Student: The target is a DUF7704 domain-containing protein from saccharomyceta, possibly just one domain of it, and the design is a 64-residue minibinder.

Target sequence: MANGKISELPFLYRFVFLYFEPAAAFIGSLLLHFDPQQFLTTMSPGLKYSALHQVVYDNLGATYVLFAFNEAILLRSTNDLRVWKTLLCGILLCDAIHLYASWGALGGDIFWNPLMWRWEDGVNLGSLWLQAFLRVAFIYDVGFPNPRGKSKSV

Starting binder: GLSPSEKKFTYPFLVSLGRFVASVLIKKGKPGVAPKVYKLFLLFVRFLFFLEDEEDEEEAEEEQ

Modelled complex:
């Protein structure tokens, strides 16, 4: 793909993937440890904190820390768009699993009807959909300043 | 690489995000937790900008 073009990409991509998402994931890991009830409430109104499950909350937080460091560090270590797109595809799989889990937790009547969303659902589901959309946009070179080699030949 | 103007936007935005989270924790009656969460978050933000500074130094060395 267009190697050596990362610094020429729109600020939105660089801000979201290198700063916002790592920061938000790190906050999520901190909440899972220090205020897990708030984190559970953002997933579903019926989820209650249980001290017996703290190890599960902390293990999920560990994966959030891994995500934050991989996104912040791995993407900075390369100018190869193939590596960026590969990582973003993997995160899209994670997004899809999170959305499927949210569908199970909220039920289809709420999940598919934004007019029924709590503000927590707006933050949780809205961010998941927006981030997934932004990853797809990146994979398809949306907003790239010079999509050389991407002139449509299909 | 962020430009200087992009850094001037990004750093305060992340600090504000941390302050917002801390204020939510205080409002939920967890004032002892809020400072710890905020300090750990700011440490992570400083780590992100340490990585940015490393990139700037590498680019300067390569241009020599």
């Amino acid at each position: 793909m267009a190697n050596g073009k990362i610094s020429e990409l729109p600020f939105l991509y660089r801000f979201v993937f290198l700063y916002f998402e790592p920061a938000a994931a790190f906050i999520g890991s901190l909440l899972l440890h220090f205020d897990p009830q708030q984190f559970l409430t953002t997933m579903s109104p019926g989820l209650k904190y249980s001290a017996l499950h703290q190890v599960v909350y902390d293990n999920l937080g560990a994966t959030y820390v891994l995500f934050a460091f991989n996104e912040a560090i791995l993407l900075r270590s390369t100018n190869d768009l193939r590596v960026w797109k590969t990582l973003l595809c993997g995160i899209l799989l994670c997004d899809a699993i999170h959305l499927y889990a949210s569908w199970g937790a909220l039920g289809g009547d709420i999940f598919w009807n934004p007019l029924m969303w709590r503000w927590e659902d707006g933050v949780n589901l809205g961010s998941l959909w927006l981030q997934a959309f932004l990853r797809v946009a990146f994979i398809y070179d949306v907003g790239f300043p010079n999509p050389r080699g991407k002139s449509k030949s299909v | 690489g962020l430009s200087p103007s992009e850094k001037k936007f990004t750093y305060p935005f992340l600090v504000s995000l941390g302050r917002f989270v801390a204020s939510v924790l205080i409002k939920k009656g967890k004032p002892g937790v809020a400072p710890k969460v905020y300090k750990l978050f700011l440490l992570f933000v400083r780590f992100l900008f340490f990585l940015e500074d490393e990139e700037d130094e590498e680019e300067a060395e390569e241009e020599q």

Where do they meet?

Tutor: On a mostly helical, hydrophobic face of the target that includes F11, F15, Y19, I27 and F34, with charged R14, D35 and R76 alongside. The binder lays two helices against it. None of these binders has been made or assayed, so every structure and outcome is a prediction. Each candidate is a mutation of the incumbent, the best design so far, and is compared with it.

Student: The binder's V33, in helix 2, rests against the target's F34. What does V33I do?

Tutor: Predicted stability is about the same, so the starting design stays. Isoleucine also meets F34, and its extra carbon apparently adds little.

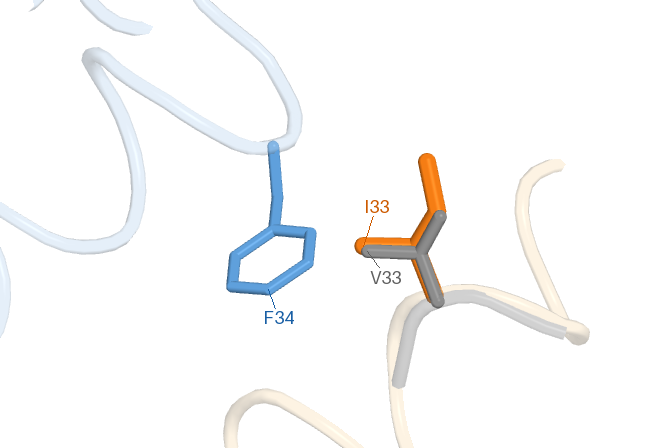
V33I beside the target's F34, with the old side chain gray, the new one orange and target residues blue. The close-ups each come from a single predicted structure, whose polar contacts are dashed; some don't hold up in repeat predictions, and the text doesn't count them.

Student: K28, in helix 1, only grazes the target's Q38. What about K28M?

Tutor: The model finds it about as likely to bind, and it is not kept. Methionine grazes Q38 too, suggesting that the charge matters little at this fringe.

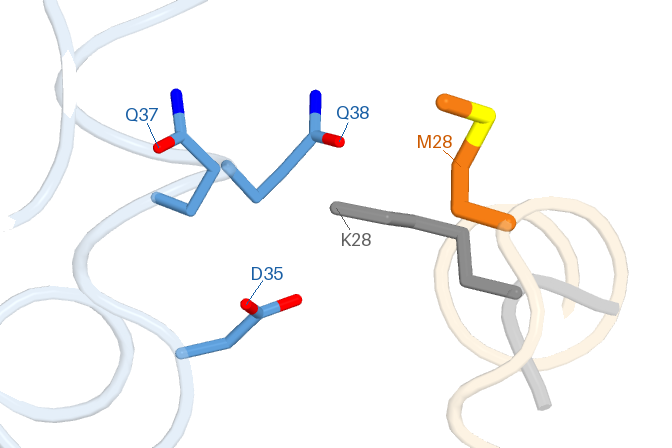
K28M with the target's D35, Q37 and Q38.

Student: F47, in helix 2, lies against the target's F69 and I73. And F47L?

Tutor: No real change is predicted, so phenylalanine stays. Leucine loses F69 and just brushes I73, but the binder's L51 now reaches I73, which may compensate.

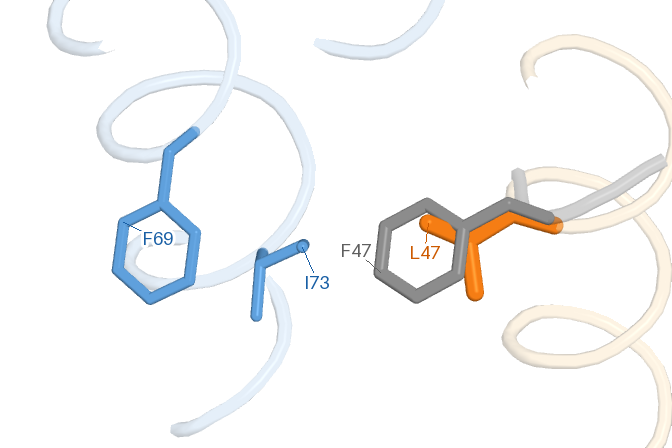
F47L with the target's F69 and I73.

Student: V24, in helix 1, has no lasting contact with the target. How does V24R fare?

Tutor: It is predicted to stabilize the complex and becomes the incumbent. Arginine leans on the target's W119, probably because it can span a gap that valine cannot. Nearby, the binder's V21 gains the target's L31, and V37 gains I27 while L17 loses it.

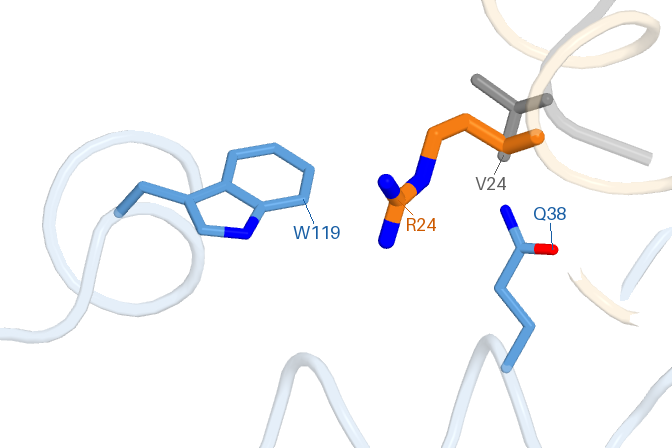
V24R with the target's Q38 and W119.

Student: E57, in helix 2, also makes no regular contact. What happens with E57A?

Tutor: Predicted binding is essentially unchanged, and the incumbent stands. Alanine stays clear of the target too, so there is probably little to gain or lose.

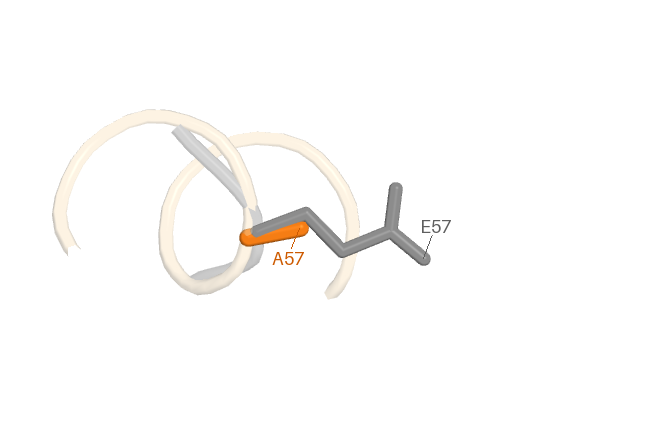
E57A, with no target residue near enough to draw.

Student: F9, in helix 1, sits against the target's F11 and F15. What of F9W?

Tutor: This candidate is less likely to bind, by the model, and is dropped. Tryptophan holds neither ring, and the binder's V21 and L25 lose the target's L31. The larger side chain may not fit where phenylalanine nestles.

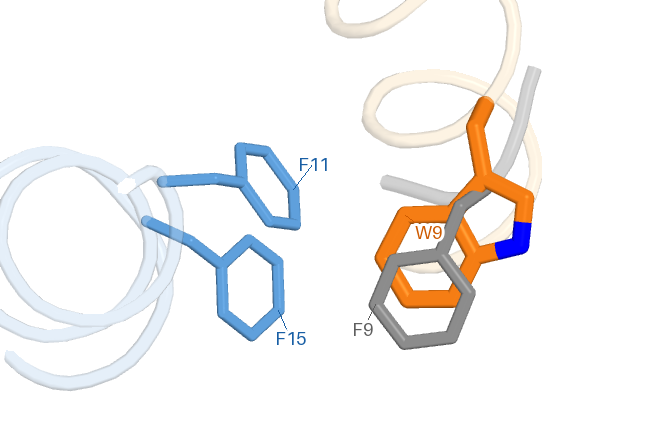
F9W with the target's F11 and F15.

Student: G18, within helix 1, lightly touches the target's I27. What does G18P bring?

Tutor: It is predicted to destabilize the complex greatly, so glycine stays. Proline does press against I27, but the binder's L25 and K30 lose the target's D35, salt bridge included. Proline cannot donate a backbone hydrogen bond, so it probably distorts the helix and displaces what follows.

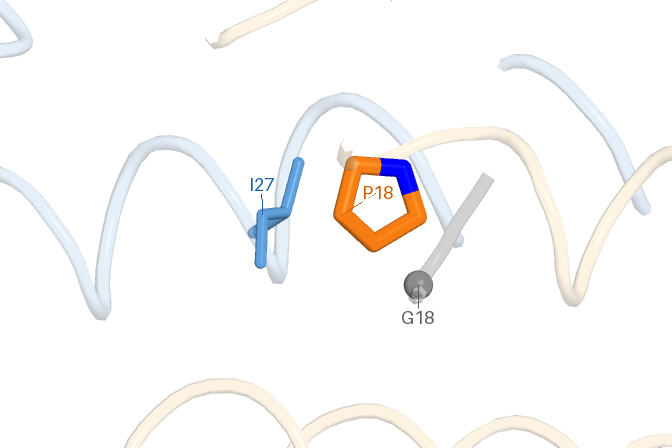
G18P with the target's I27.

Student: L2, in the opening loop, contacts the target's F11 and Y19. And with L2V?

Tutor: By the model, the candidate is less likely to bind, and it is set aside. Valine keeps Y19 but loses F11, and the backbone of the binder's G1 loses its hydrogen bond to the target's R14. Leucine's length seems necessary to span both rings.

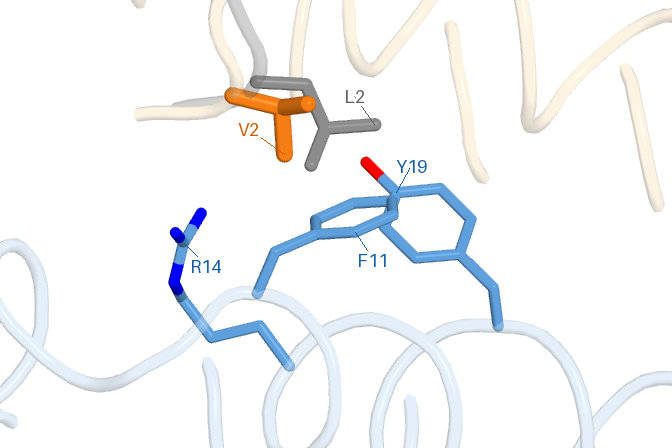
L2V with the target's F11, R14 and Y19.

Student: L25, in helix 1, lies against the target's L31 and D35. How about L25K?

Tutor: The model makes it far less likely to bind, so leucine remains. Lysine forms a salt bridge with D35, and the binder's R24 gains one with the target's E120, but the L31 contact goes and the binder's K30 sits less snugly on D35. Ion pairs apparently cannot repay the lost hydrophobic fit.

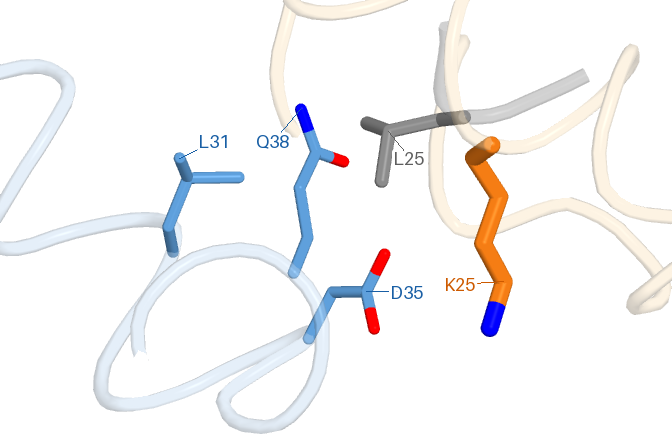
L25K with the target's L31, D35 and Q38.

Student: T10, in helix 1, touches the target's F15 and Y19. What comes of T10Y?

Tutor: A large destabilization is predicted, and it is discarded. The model cannot place this binder with any certainty, so there are no new contacts to read. Tyrosine may simply be too large for the space threonine fills.

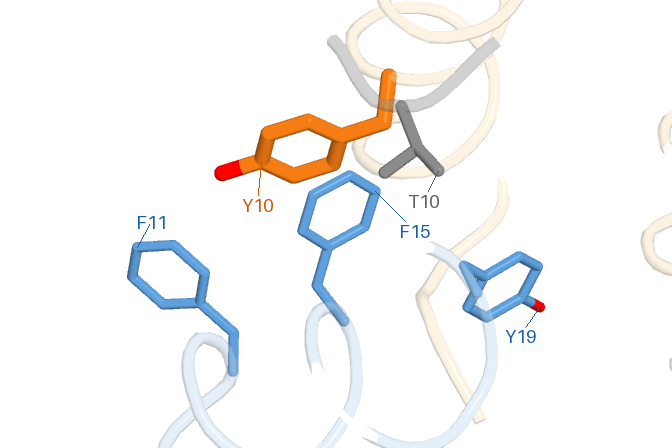
T10Y with the target's F11, F15 and Y19.

Student: R46, in helix 2, does not consistently touch the target. What if R46E reverses its charge?

Tutor: The complex is predicted to be about as stable, and arginine stays. Glutamate finds no partner either, which probably explains the indifference.

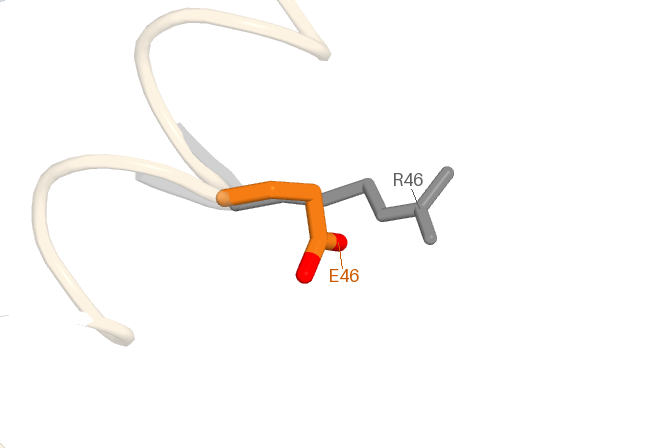
R46E, with no target residue within drawing range.

Student: E6, in helix 1, touches the target's F11 and forms a salt bridge with its R14. What does E6R do?

Tutor: This reversal is predicted to destabilize the complex and is not adopted. Arginine keeps F11, but the bridge disappears, as does the hydrogen bond from the binder's G1 to R14. Placing a positive charge beside R14 is the likely cost.

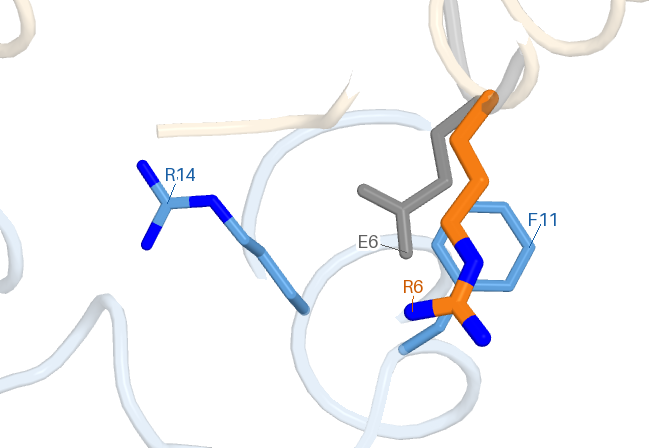
E6R with the target's F11 and R14.

Student: The incumbent's R24 leans on the target's W119. What about R24Y?

Tutor: It is about equally likely to bind, by the model, so arginine is retained. Tyrosine instead lies against the target's Q38 and hydrogen-bonds to it. Perhaps a long side chain with a polar tip can find more than one useful partner here.

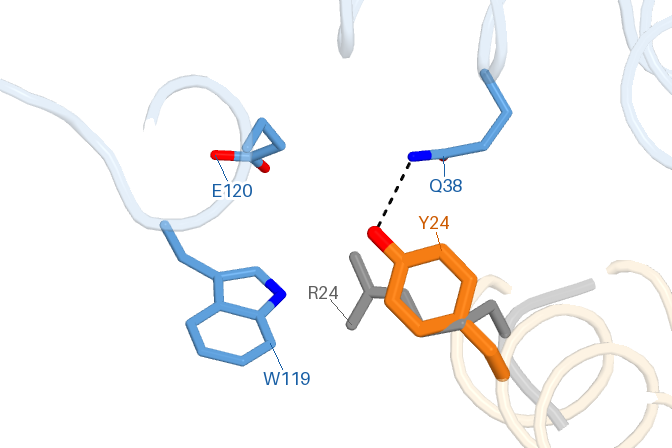
R24Y with the target's Q38, W119 and E120.

Student: Back at the binder's V33, against the target's F34, how does V33L compare?

Tutor: The prediction hardly moves, and valine stays. Leucine keeps F34, though the binder's L25 loses the target's L31 and V37 loses I27. All three aliphatic side chains seem adequate here.

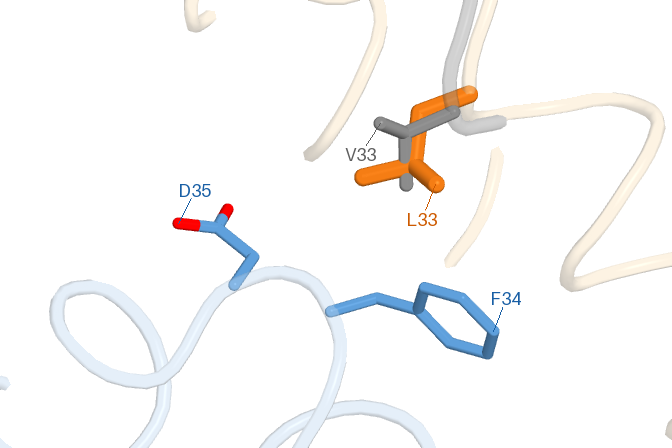
V33L with the target's F34 and D35.

Student: E52, in helix 2, hydrogen-bonds to the target's Y19. What follows from E52A?

Tutor: The candidate is more likely to bind, by the model, and takes over as incumbent, carrying R24 with it. Alanine sits against Y19, which the binder's F49 no longer touches. The binder's L17 gains the target's A24, and E59 hydrogen-bonds to the target's S7. Glutamate is costly to strip of water, so a small nonpolar group may suit this ring better, even without the hydrogen bond.

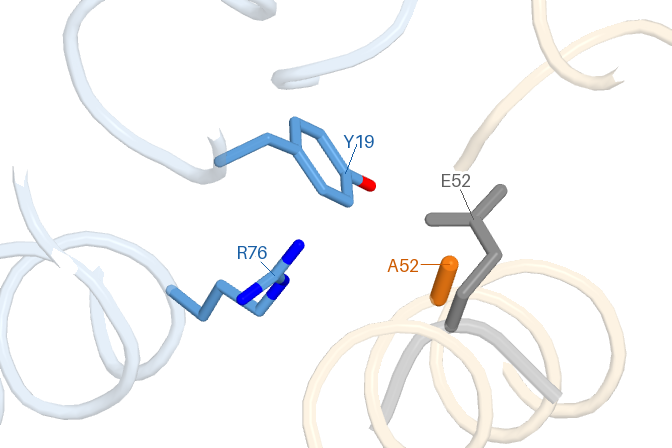
E52A with the target's Y19 and R76.

Student: K30, in the loop between the helices, lies against the target's D35 and forms a salt bridge with it. And K30Y?

Tutor: The mutation is predicted to destabilize the complex, so lysine stays. Tyrosine still touches D35 but cannot pair with its charge, which is the likely reason.

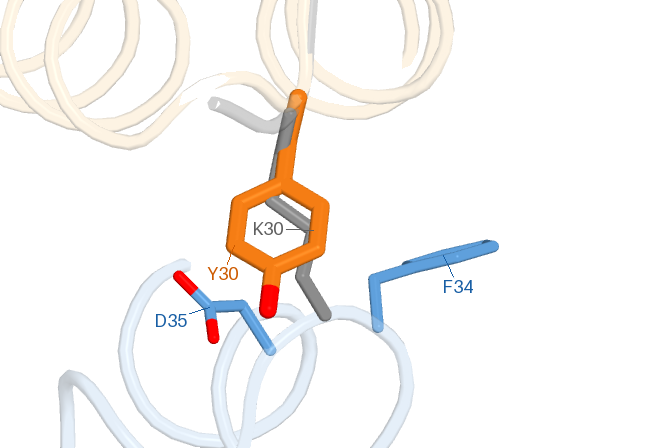
K30Y with the target's F34 and D35.

Student: F13, in helix 1, contacts the target's F15 and F20. What does F13L change?

Tutor: Little, as far as predicted binding goes, and the incumbent holds. Leucine keeps F15 and gives up F20, but the binder's L14 picks up F20, plausibly covering the loss.

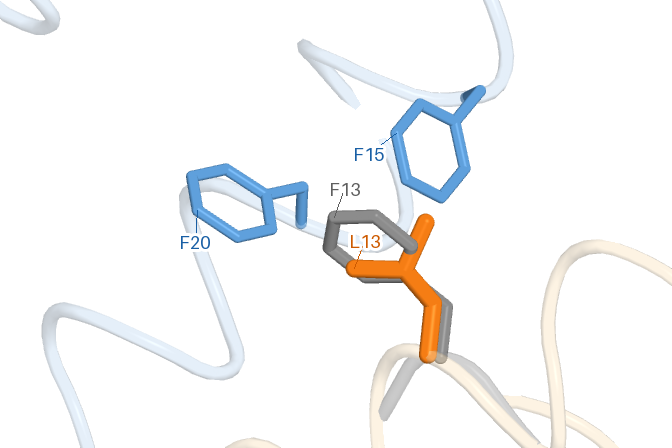
F13L with the target's F15 and F20.

Student: In the present incumbent, R24 forms a salt bridge with the target's E120. What happens with R24V?

Tutor: The reversion is less likely to bind, by the model, and arginine remains. Valine touches the target's Q38 but loses E120, and the new contacts of the binder's L17 and E59 vanish. Since uncharged tyrosine matches arginine in the earlier background, reach and a polar tip may matter more than charge alone.

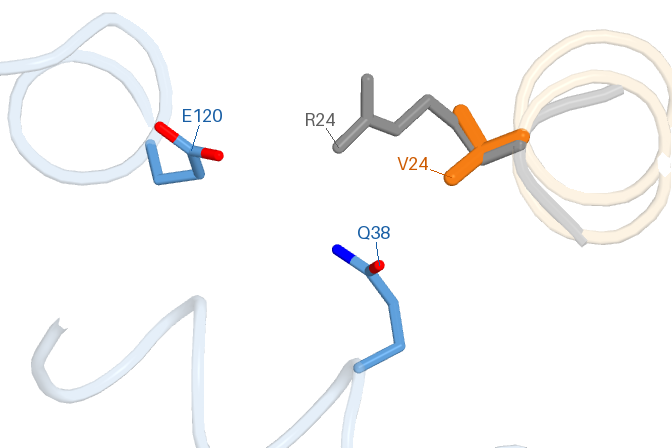
R24V with the target's Q38 and E120.

Student: Which design is best overall?

Tutor: The one carrying V24R and E52A. By the model it is far more likely to bind than the starting design, and its interface is predicted with confidence.

Final binder: GLSPSEKKFTYPFLVSLGRFVASRLIKKGKPGVAPKVYKLFLLFVRFLFFLADEEDEEEAEEEQ

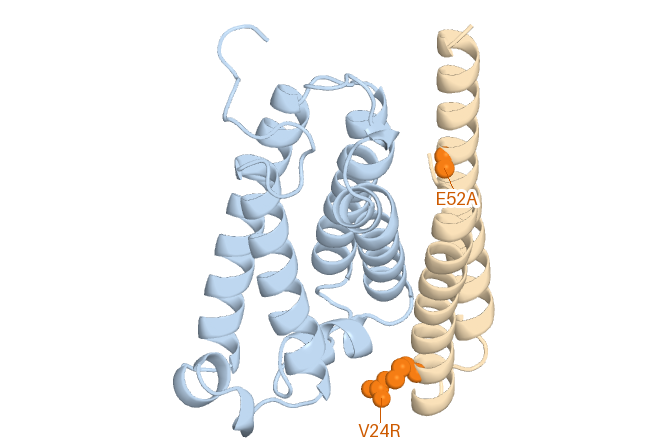
The whole final complex, with the target pale blue, the binder pale orange and side chains that differ from the start as orange spheres.

Student: So what does this target want from a binder?

Tutor: The predictions favor closely fitted side chains against the target's F11, F15 and Y19: leucine at binder position 2, phenylalanine at 9, compact threonine at 10 and alanine at 52. They also favor leucine at 25, against the target's L31. The binder's V21, V37, L40, F41 and F44 cover the target's hydrophobic stretch from P22 to F34, though no candidate probes them.

Around that core, the model prefers an acid at binder position 6 for the target's R14, a base at 30 for D35, and a long, polar-tipped residue at 24, within reach of Q38, W119 or E120. Positions 13, 33 and 47 tolerate the hydrophobic swaps tried, while 28, 46 and 57 appear to matter little.

The predictions argue against extra bulk at 9 or 10, shortening 2 or 24, proline at 18, lysine at 25, and breaking the charge pairs at 6 and 30. A new salt bridge is unlikely to help when it costs a good hydrophobic fit.